# Editing a minibinder against a PIN domain protein

The binder covered a largely helical surface of a PIN domain-containing protein from Anaerolineaceae, where acidic side chains lay alongside a patch of nonpolar and aromatic ones. Every structure and binding effect described here was predicted by computer, and none was measured.

Target sequence: MKYCLDANVFIEPSKGWYAFDIAPAFWDALLEWRQKQILCSILPIYDEIVEHKEQNALVRWVKEHGKDFFLPLDEDAWIEFGNIADLVRRRYEDHIAEDFLDCSDPMVIAYARAHGLIVVTEEKWKNEDQKSNGKVGGKKIHIPNVCQLVEVQWISTVEMLRDLKFQFR

Starting binder, 78 residues: MSYKFSFKQRQLIRFLKDQLEKRAKKKYGSSGKGSLSWYLSKAYKLLKELKEEIANEDPSEEESDLIDELIKEVKNFN

Structure prediction before any mutation:
Amino acid sequence: MKYCLDANVFIEPSKGWYAFDIAPAFWDALLEWRQKQILCSILPIYDEIVEHKEQNALVRWVKEHGKDFFLPLDEDAWIEFGNIADLVRRRYEDHIAEDFLDCSDPMVIAYARAHGLIVVTEEKWKNEDQKSNGKVGGKKIHIPNVCQLVEVQWISTVEMLRDLKFQFR
Amino acid sequence: MSYKFSFKQRQLIRFLKDQLEKRAKKKYGSSGKGSLSWYLSKAYKLLKELKEEIANEDPSEEESDLIDELIKEVKNFN
Repeated sequence: MKYCLDANVFIEPSKGWYAFDIAPAFWDALLEWRQKQILCSILPIYDEIVEHKEQNALVRWVKEHGKDFFLPLDEDAWIEFGNIADLVRRRYEDHIAEDFLDCSDPMVIAYARAHGLIVVTEEKWKNEDQKSNGKVGGKKIHIPNVCQLVEVQWISTVEMLRDLKFQFR
Repeated sequence: MSYKFSFKQRQLIRFLKDQLEKRAKKKYGSSGKGSLSWYLSKAYKLLKELKEEIANEDPSEEESDLIDELIKEVKNFN
């Protein structure tokens, strides 16, 4: 197993040029790579997707295929979550730290760290400046920035597709 | 007003419930120890803190009963 997928790897393609009716090959490839145990996601990501108010093609797809695609967090992942929480609380202002820790983002990173996986995300690196109190403020903590803190590799969806030599046909 | 578990709390409750079910299955044929015991100690502490926090928010009977059941199960696995 090599890749662990964040929610936006499913959400962004479903809204754009990789929509199910336009590019079914993308979604078929995800299922094939899951069957070959090349990639996965986690149950918190499944919950995030299905807890949206809108019933759409993505929600139907994840419900149809979800049991084998979205893996449960294990003990090792929860241990890594605790380590991530400590680092995030030391670096970031309390309110953005606690908001980050109460979503799927640190859980994806924790699972990837526990199992030696690469995080796949559409989030981008954010230039961070420490305030006078020694902590980083702002609106949101980004996955790449936390991945750097805990030495987890991250890539984009396109980078993953290139690594796996995906071609639309 | 009912208190709802946060996203993190729901994921932790799911994991603890799964671990308690696996532990129950092992009692019929074998024992498991080690890092799970350390994890259950951490989860027990978090569950007690969560219960205190929820008590101030007027939780539903179902939410309160689930937390009490998980605390009991985690404590009994020592």

The binder's first helix made most of the starting interface. Its Phe7 lay against target Pro44, Asp102, Cys103, Ser104 and Met107, while its Gln11, Leu12 and Phe15 gathered around target Trp78. A script chose the binder edits and applied each set to the incumbent, the best design so far.

1. The R10S, L12Y, R14V variant lost predicted affinity. Binder Arg10 and Arg14 had formed salt bridges with target Glu51 and Asp47, and Leu12 had touched target Trp78. The variant could not be placed reliably, so its contacts were unknown, but removing two positive charges from beside acidic partners plausibly hurt.

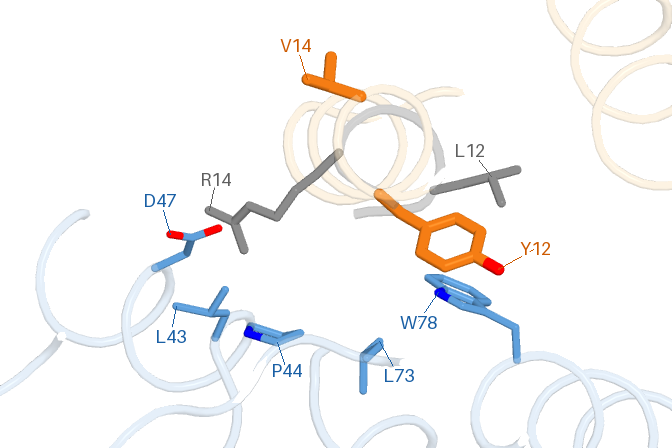
L12Y and R14V on the earlier pose near target Leu43, Asp47 and Trp78, with old side chains gray, new ones orange and target residues blue. Here and below, any dashes link polar atoms that lie close in one sampled model; the text follows the consensus of the predictions, so the two can differ.

2. With F7W, F15M and W38V, the binder was predicted to rank below the incumbent. Binder Phe7 and Phe15 had both pressed against the target, whereas Trp38 had no steady partner. No dependable pose emerged; enlarging one interface ring and removing another may have spoiled the fit.

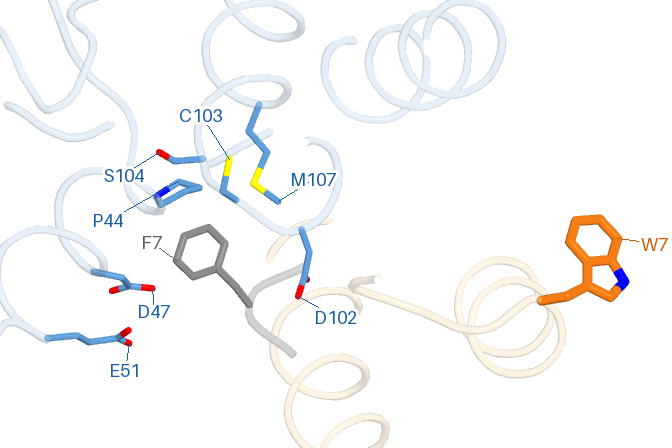
F7W on the earlier pose near target Pro44, Asp102 and Met107.

3. Modelled engagement of the target by the R10H, L12F, S35M variant waned, and its placement was uncertain. Binder Ser35 had made no lasting contact. Histidine, short and mostly neutral, probably could not replace the arginine bridging to target Glu51, and phenylalanine may have crowded target Trp78.

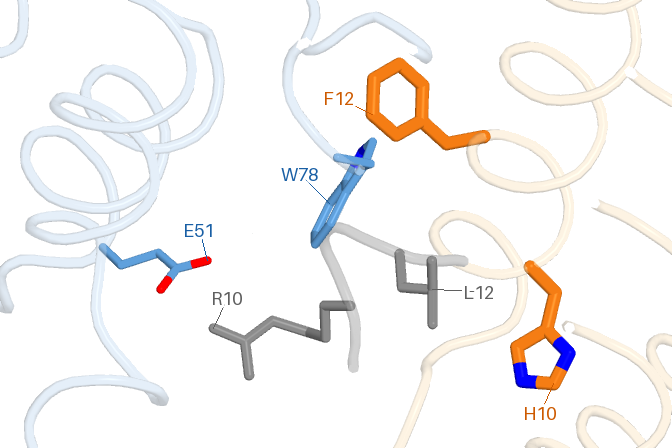
R10H and L12F on the earlier pose near target Glu51 and Trp78.

4. The Q11H, K22A, E73R variant lost computed affinity. Of these binder residues only Gln11 had steady contacts, hydrogen-bonding to target Asp47 amid Pro44, Trp78 and Met107. A rigid histidine ring might not manage both roles, though no trustworthy pose was available to check.

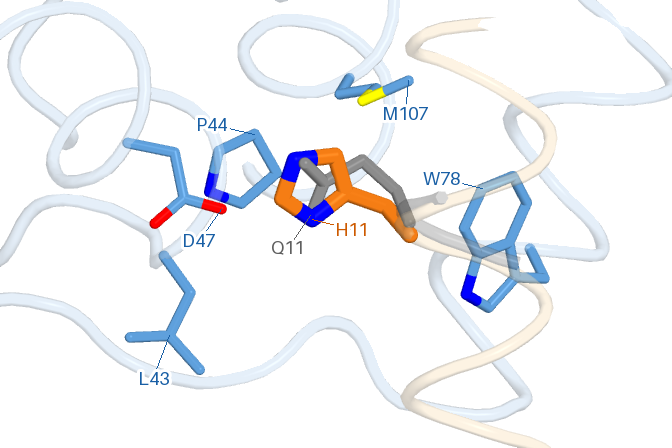
Q11H near target Pro44, Asp47, Trp78 and Met107.

5. With R14E, Y39F and K48L, the binder fell below the incumbent in predicted binding. Binder Tyr39 and Lys48 had lacked steady partners, while Arg14 had rested on target Leu43 and paired with Asp47. The new arrangement was unresolved, but glutamate facing aspartate suggested repulsion.

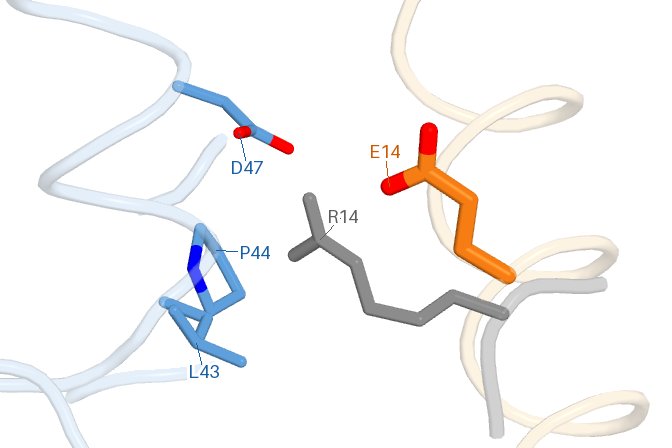
R14E on the earlier pose near target Leu43, Pro44 and Asp47.

6. Predicted engagement by the F7N, Q11W, R14F variant weakened, leaving no credible pose. The edits removed the binder's Phe7 ring and both of its polar links to target Asp47. Any of these losses could have been responsible.

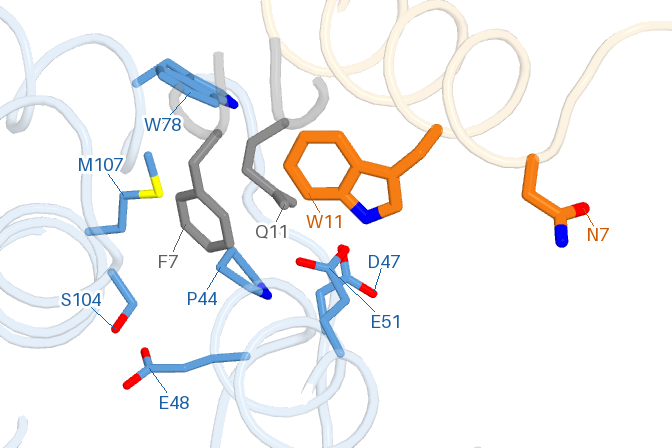
F7N and Q11W on the earlier pose near target Pro44, Asp47 and Trp78.

7. The F7W, K8F, R14L variant was predicted to lose affinity. Binder Lys8 had lain against target Phe81, Asp102 and Met107, close to the like-charged Arg89. Relieving that repulsion apparently could not offset the other changes, including loss of the Arg14 salt bridge. The new contacts remained undetermined.

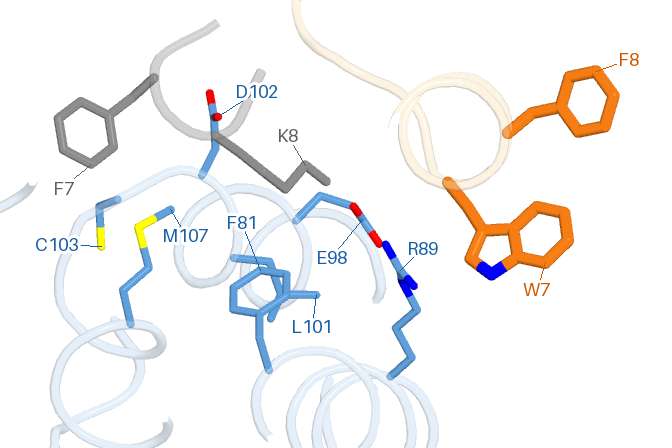
F7W and K8F on the earlier pose near target Phe81, Arg89 and Asp102.

8. With Q11K, L12M and L36R, the binder was computed to rank below the incumbent, still the starting design. Binder Leu36 had no stable contact. Lysine might have paired with target Asp47, but no clear pose formed, perhaps because the binder's Gln11 and Leu12 had fitted target Trp78 better.

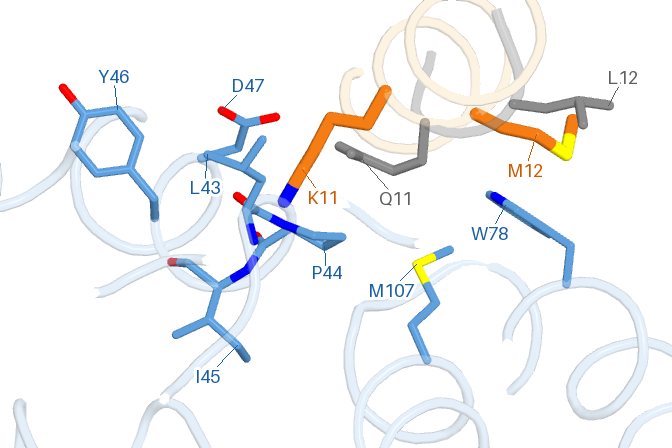
Q11K and L12M on the earlier pose near target Asp47, Trp78 and Met107.

9. Modelled engagement by the G29T, G34Y, Y39F variant intensified greatly, and it became the incumbent. None of the replaced residues had touched the target steadily. Now Tyr34, in a binder loop, lay against target Glu75, Asp76 and Ile79 and hydrogen-bonded to Asp76. Binder Phe39 only grazed Glu75, and Thr29 found no partner. Elsewhere, binder Arg23 and Lys33 gained salt bridges to target Glu75 and Asp76 respectively, and binder Tyr28 hydrogen-bonded to Glu75. Tyrosine offers both a ring and a hydroxyl to this mixed surface, and replacing two glycines may have stiffened the loop, but no edit was tested alone.

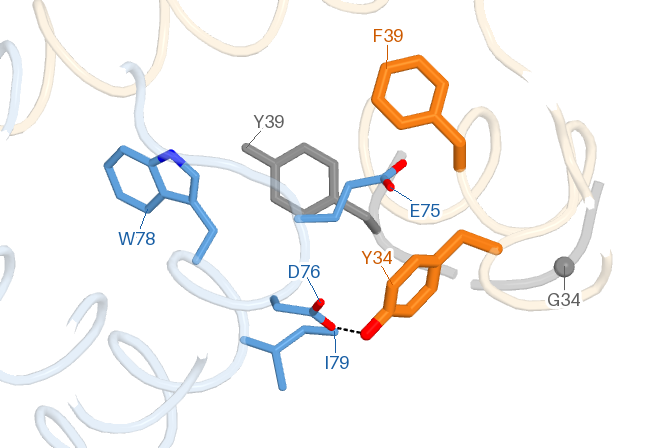
G34Y and Y39F near target Glu75, Asp76 and Ile79.

10. The F7W, K8L, F39T variant lost much predicted affinity. Binder Trp7 reached further, to target Asp47 and Glu48, Leu8 added target Trp78, and Thr39 hydrogen-bonded to target Glu75. These local gains did not explain the drop. Losses elsewhere may have: the binder's Arg23 and Lys33 salt bridges disappeared, as did its Tyr34 contact with Glu75.

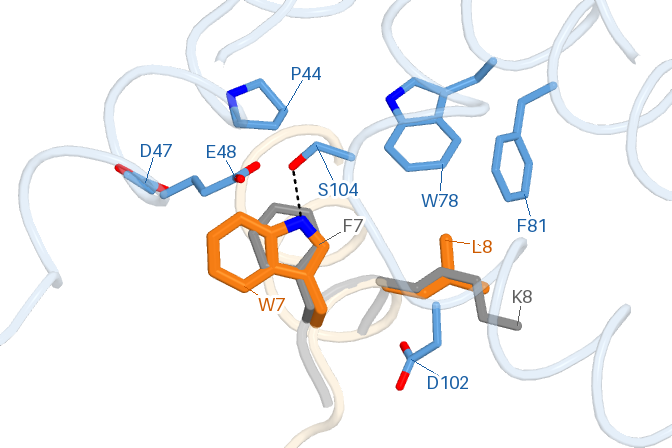
F7W and K8L near target Asp47, Glu48, Trp78 and Phe81.

11. With F7L, Q11V and R23K, the binder was predicted to rank far below the incumbent and could not be positioned with confidence. Lysine kept the charge that had paired with target Glu75. However, leucine offered less packing surface than phenylalanine, and valine's side chain could not hydrogen-bond to target Asp47, both plausible costs.

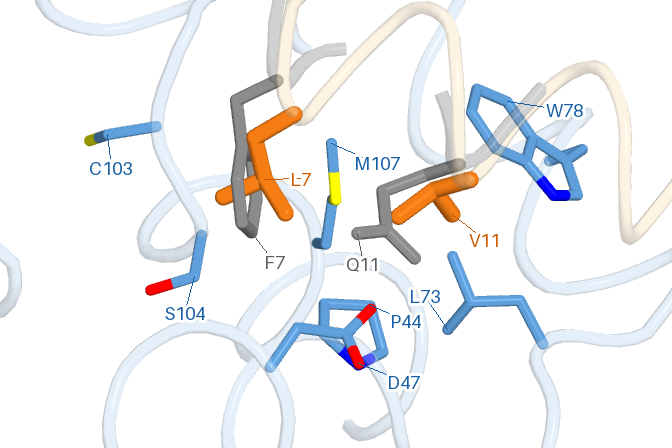
F7L and Q11V near target Pro44, Asp47 and Met107.

12. Computed engagement by the F7K, K8E, Y28F variant waned sharply, with no reliable placement. Possible causes were a charge replacing the ring beside target Pro44 and Met107, an acid beside target Asp102, and removal of the binder's Tyr28 hydroxyl near target Glu75.

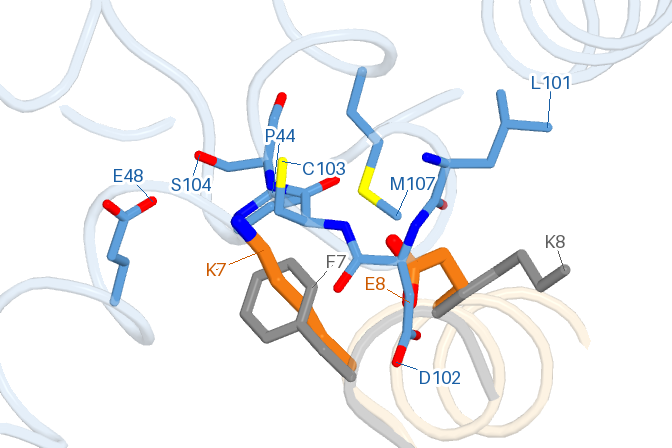
F7K and K8E on the earlier pose near target Pro44, Asp102 and Met107.

13. The Q19F, W38D, K48L variant gained predicted affinity and became the incumbent. Binder Phe19 settled against target Glu75, which glutamine had only brushed. Binder Asp38 gave up most of tryptophan's contact with target Ile79, and position 48 still had no partner. In the binder's loop, Lys33 switched its salt bridge from target Asp76 to Glu80, and both Lys33 and Tyr34 gained backbone hydrogen bonds to Asp76. Target Glu75 lost its contacts with binder Arg23 and Tyr34. A better-seated loop may have outweighed those losses, though the edits' shares could not be separated.

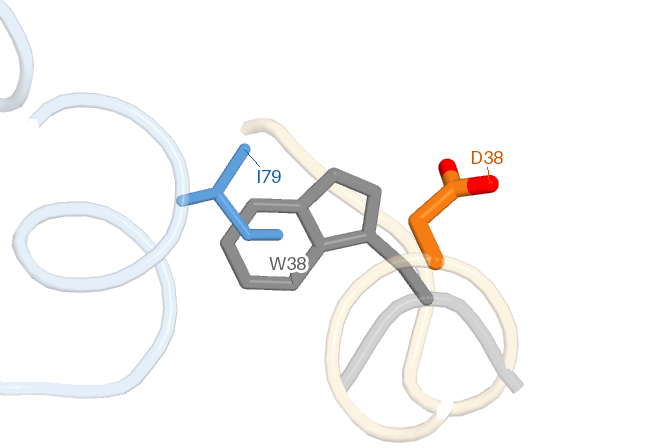
W38D near target Ile79, with the old binder laid onto the new pose.

14. With K8W, F15Y and F39Y, the binder fell far below the incumbent in modelled binding. Binder Trp8 kept target Phe81 and Leu101 but lost lysine's contacts with Met107 and Asp102, including a backbone hydrogen bond. Binder Tyr15 traded packing on target Glu75 for a hydrogen bond, and Tyr39 left target Ile79. Binder Ser6, Tyr34 and Leu46 also lost contacts with target Asp102, Glu80 and Phe81 respectively, suggesting that added bulk had unseated the interface.

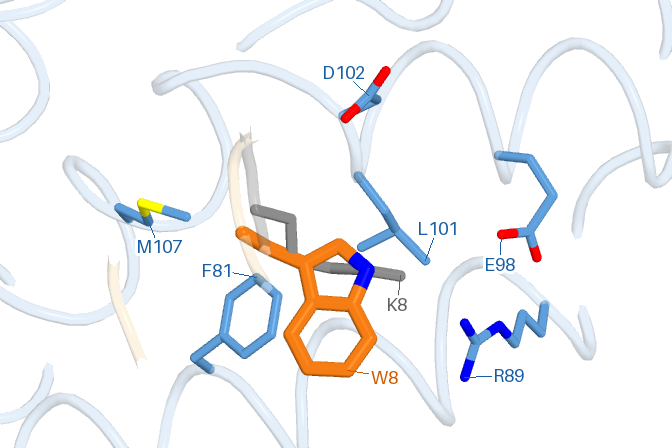
K8W near target Phe81, Leu101, Asp102 and Met107.

15. Predicted engagement by the K22A, K26G, S64K variant persisted essentially unchanged. None of these binder positions contacted the target steadily before or after, which probably explained the tie. The edits were not kept.

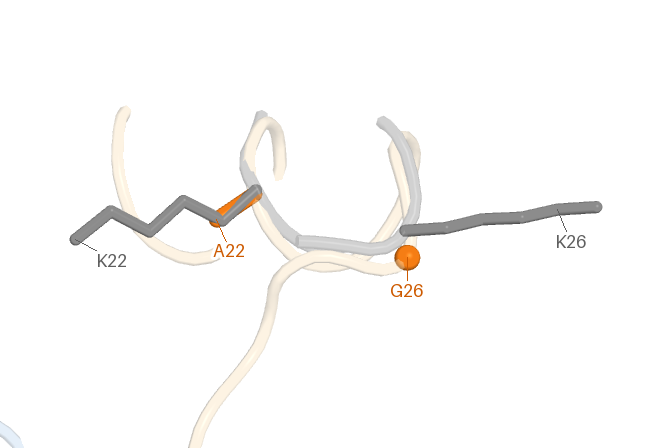
K22A and K26G, with no target residue close enough to draw.

The best design was variant 13, which carried Q19F, G29T, G34Y, W38D, Y39F and K48L. It was predicted to bind far better than the start, with a confidently modelled interface.

Final sequence: MSYKFSFKQRQLIRFLKDFLEKRAKKKYTSSGKYSLSDFLSKAYKLLLELKEEIANEDPSEEESDLIDELIKEVKNFN

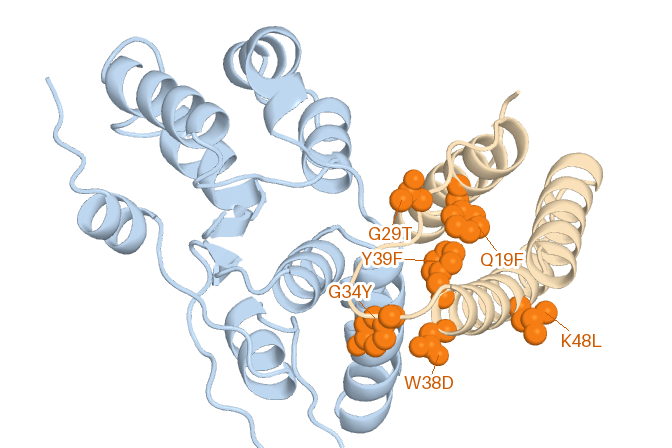
The final complex, with the target pale blue, the binder pale orange and side chains changed from the start as orange spheres.

The predictions favored keeping the binder's original core: phenylalanine at 7 against target Pro44 and Met107, serine at 6 and lysine at 8 beside target Asp102, and glutamine at 11 bonded to target Asp47. They also favored leucine at 12 and phenylalanine at 15 on target Trp78, and arginines at 10 and 14 for target Glu51 and Asp47. Every variant that edited this core fared worse, although always with several edits at once.

Gains came with a broader interface. The favored design set aromatic side chains at binder positions 19, 28, 34 and 39 around target Glu75, Asp76 and Ile79, with binder Lys33 paired to target Glu80. Its second helix added Leu46 against target Phe81, Lys45 opposite target Asp86, and Glu49 and Glu53 opposite target Arg89. The predictions argued against enlarging core side chains, dropping the ring at position 7, or removing or reversing positive charges that faced the target's acids.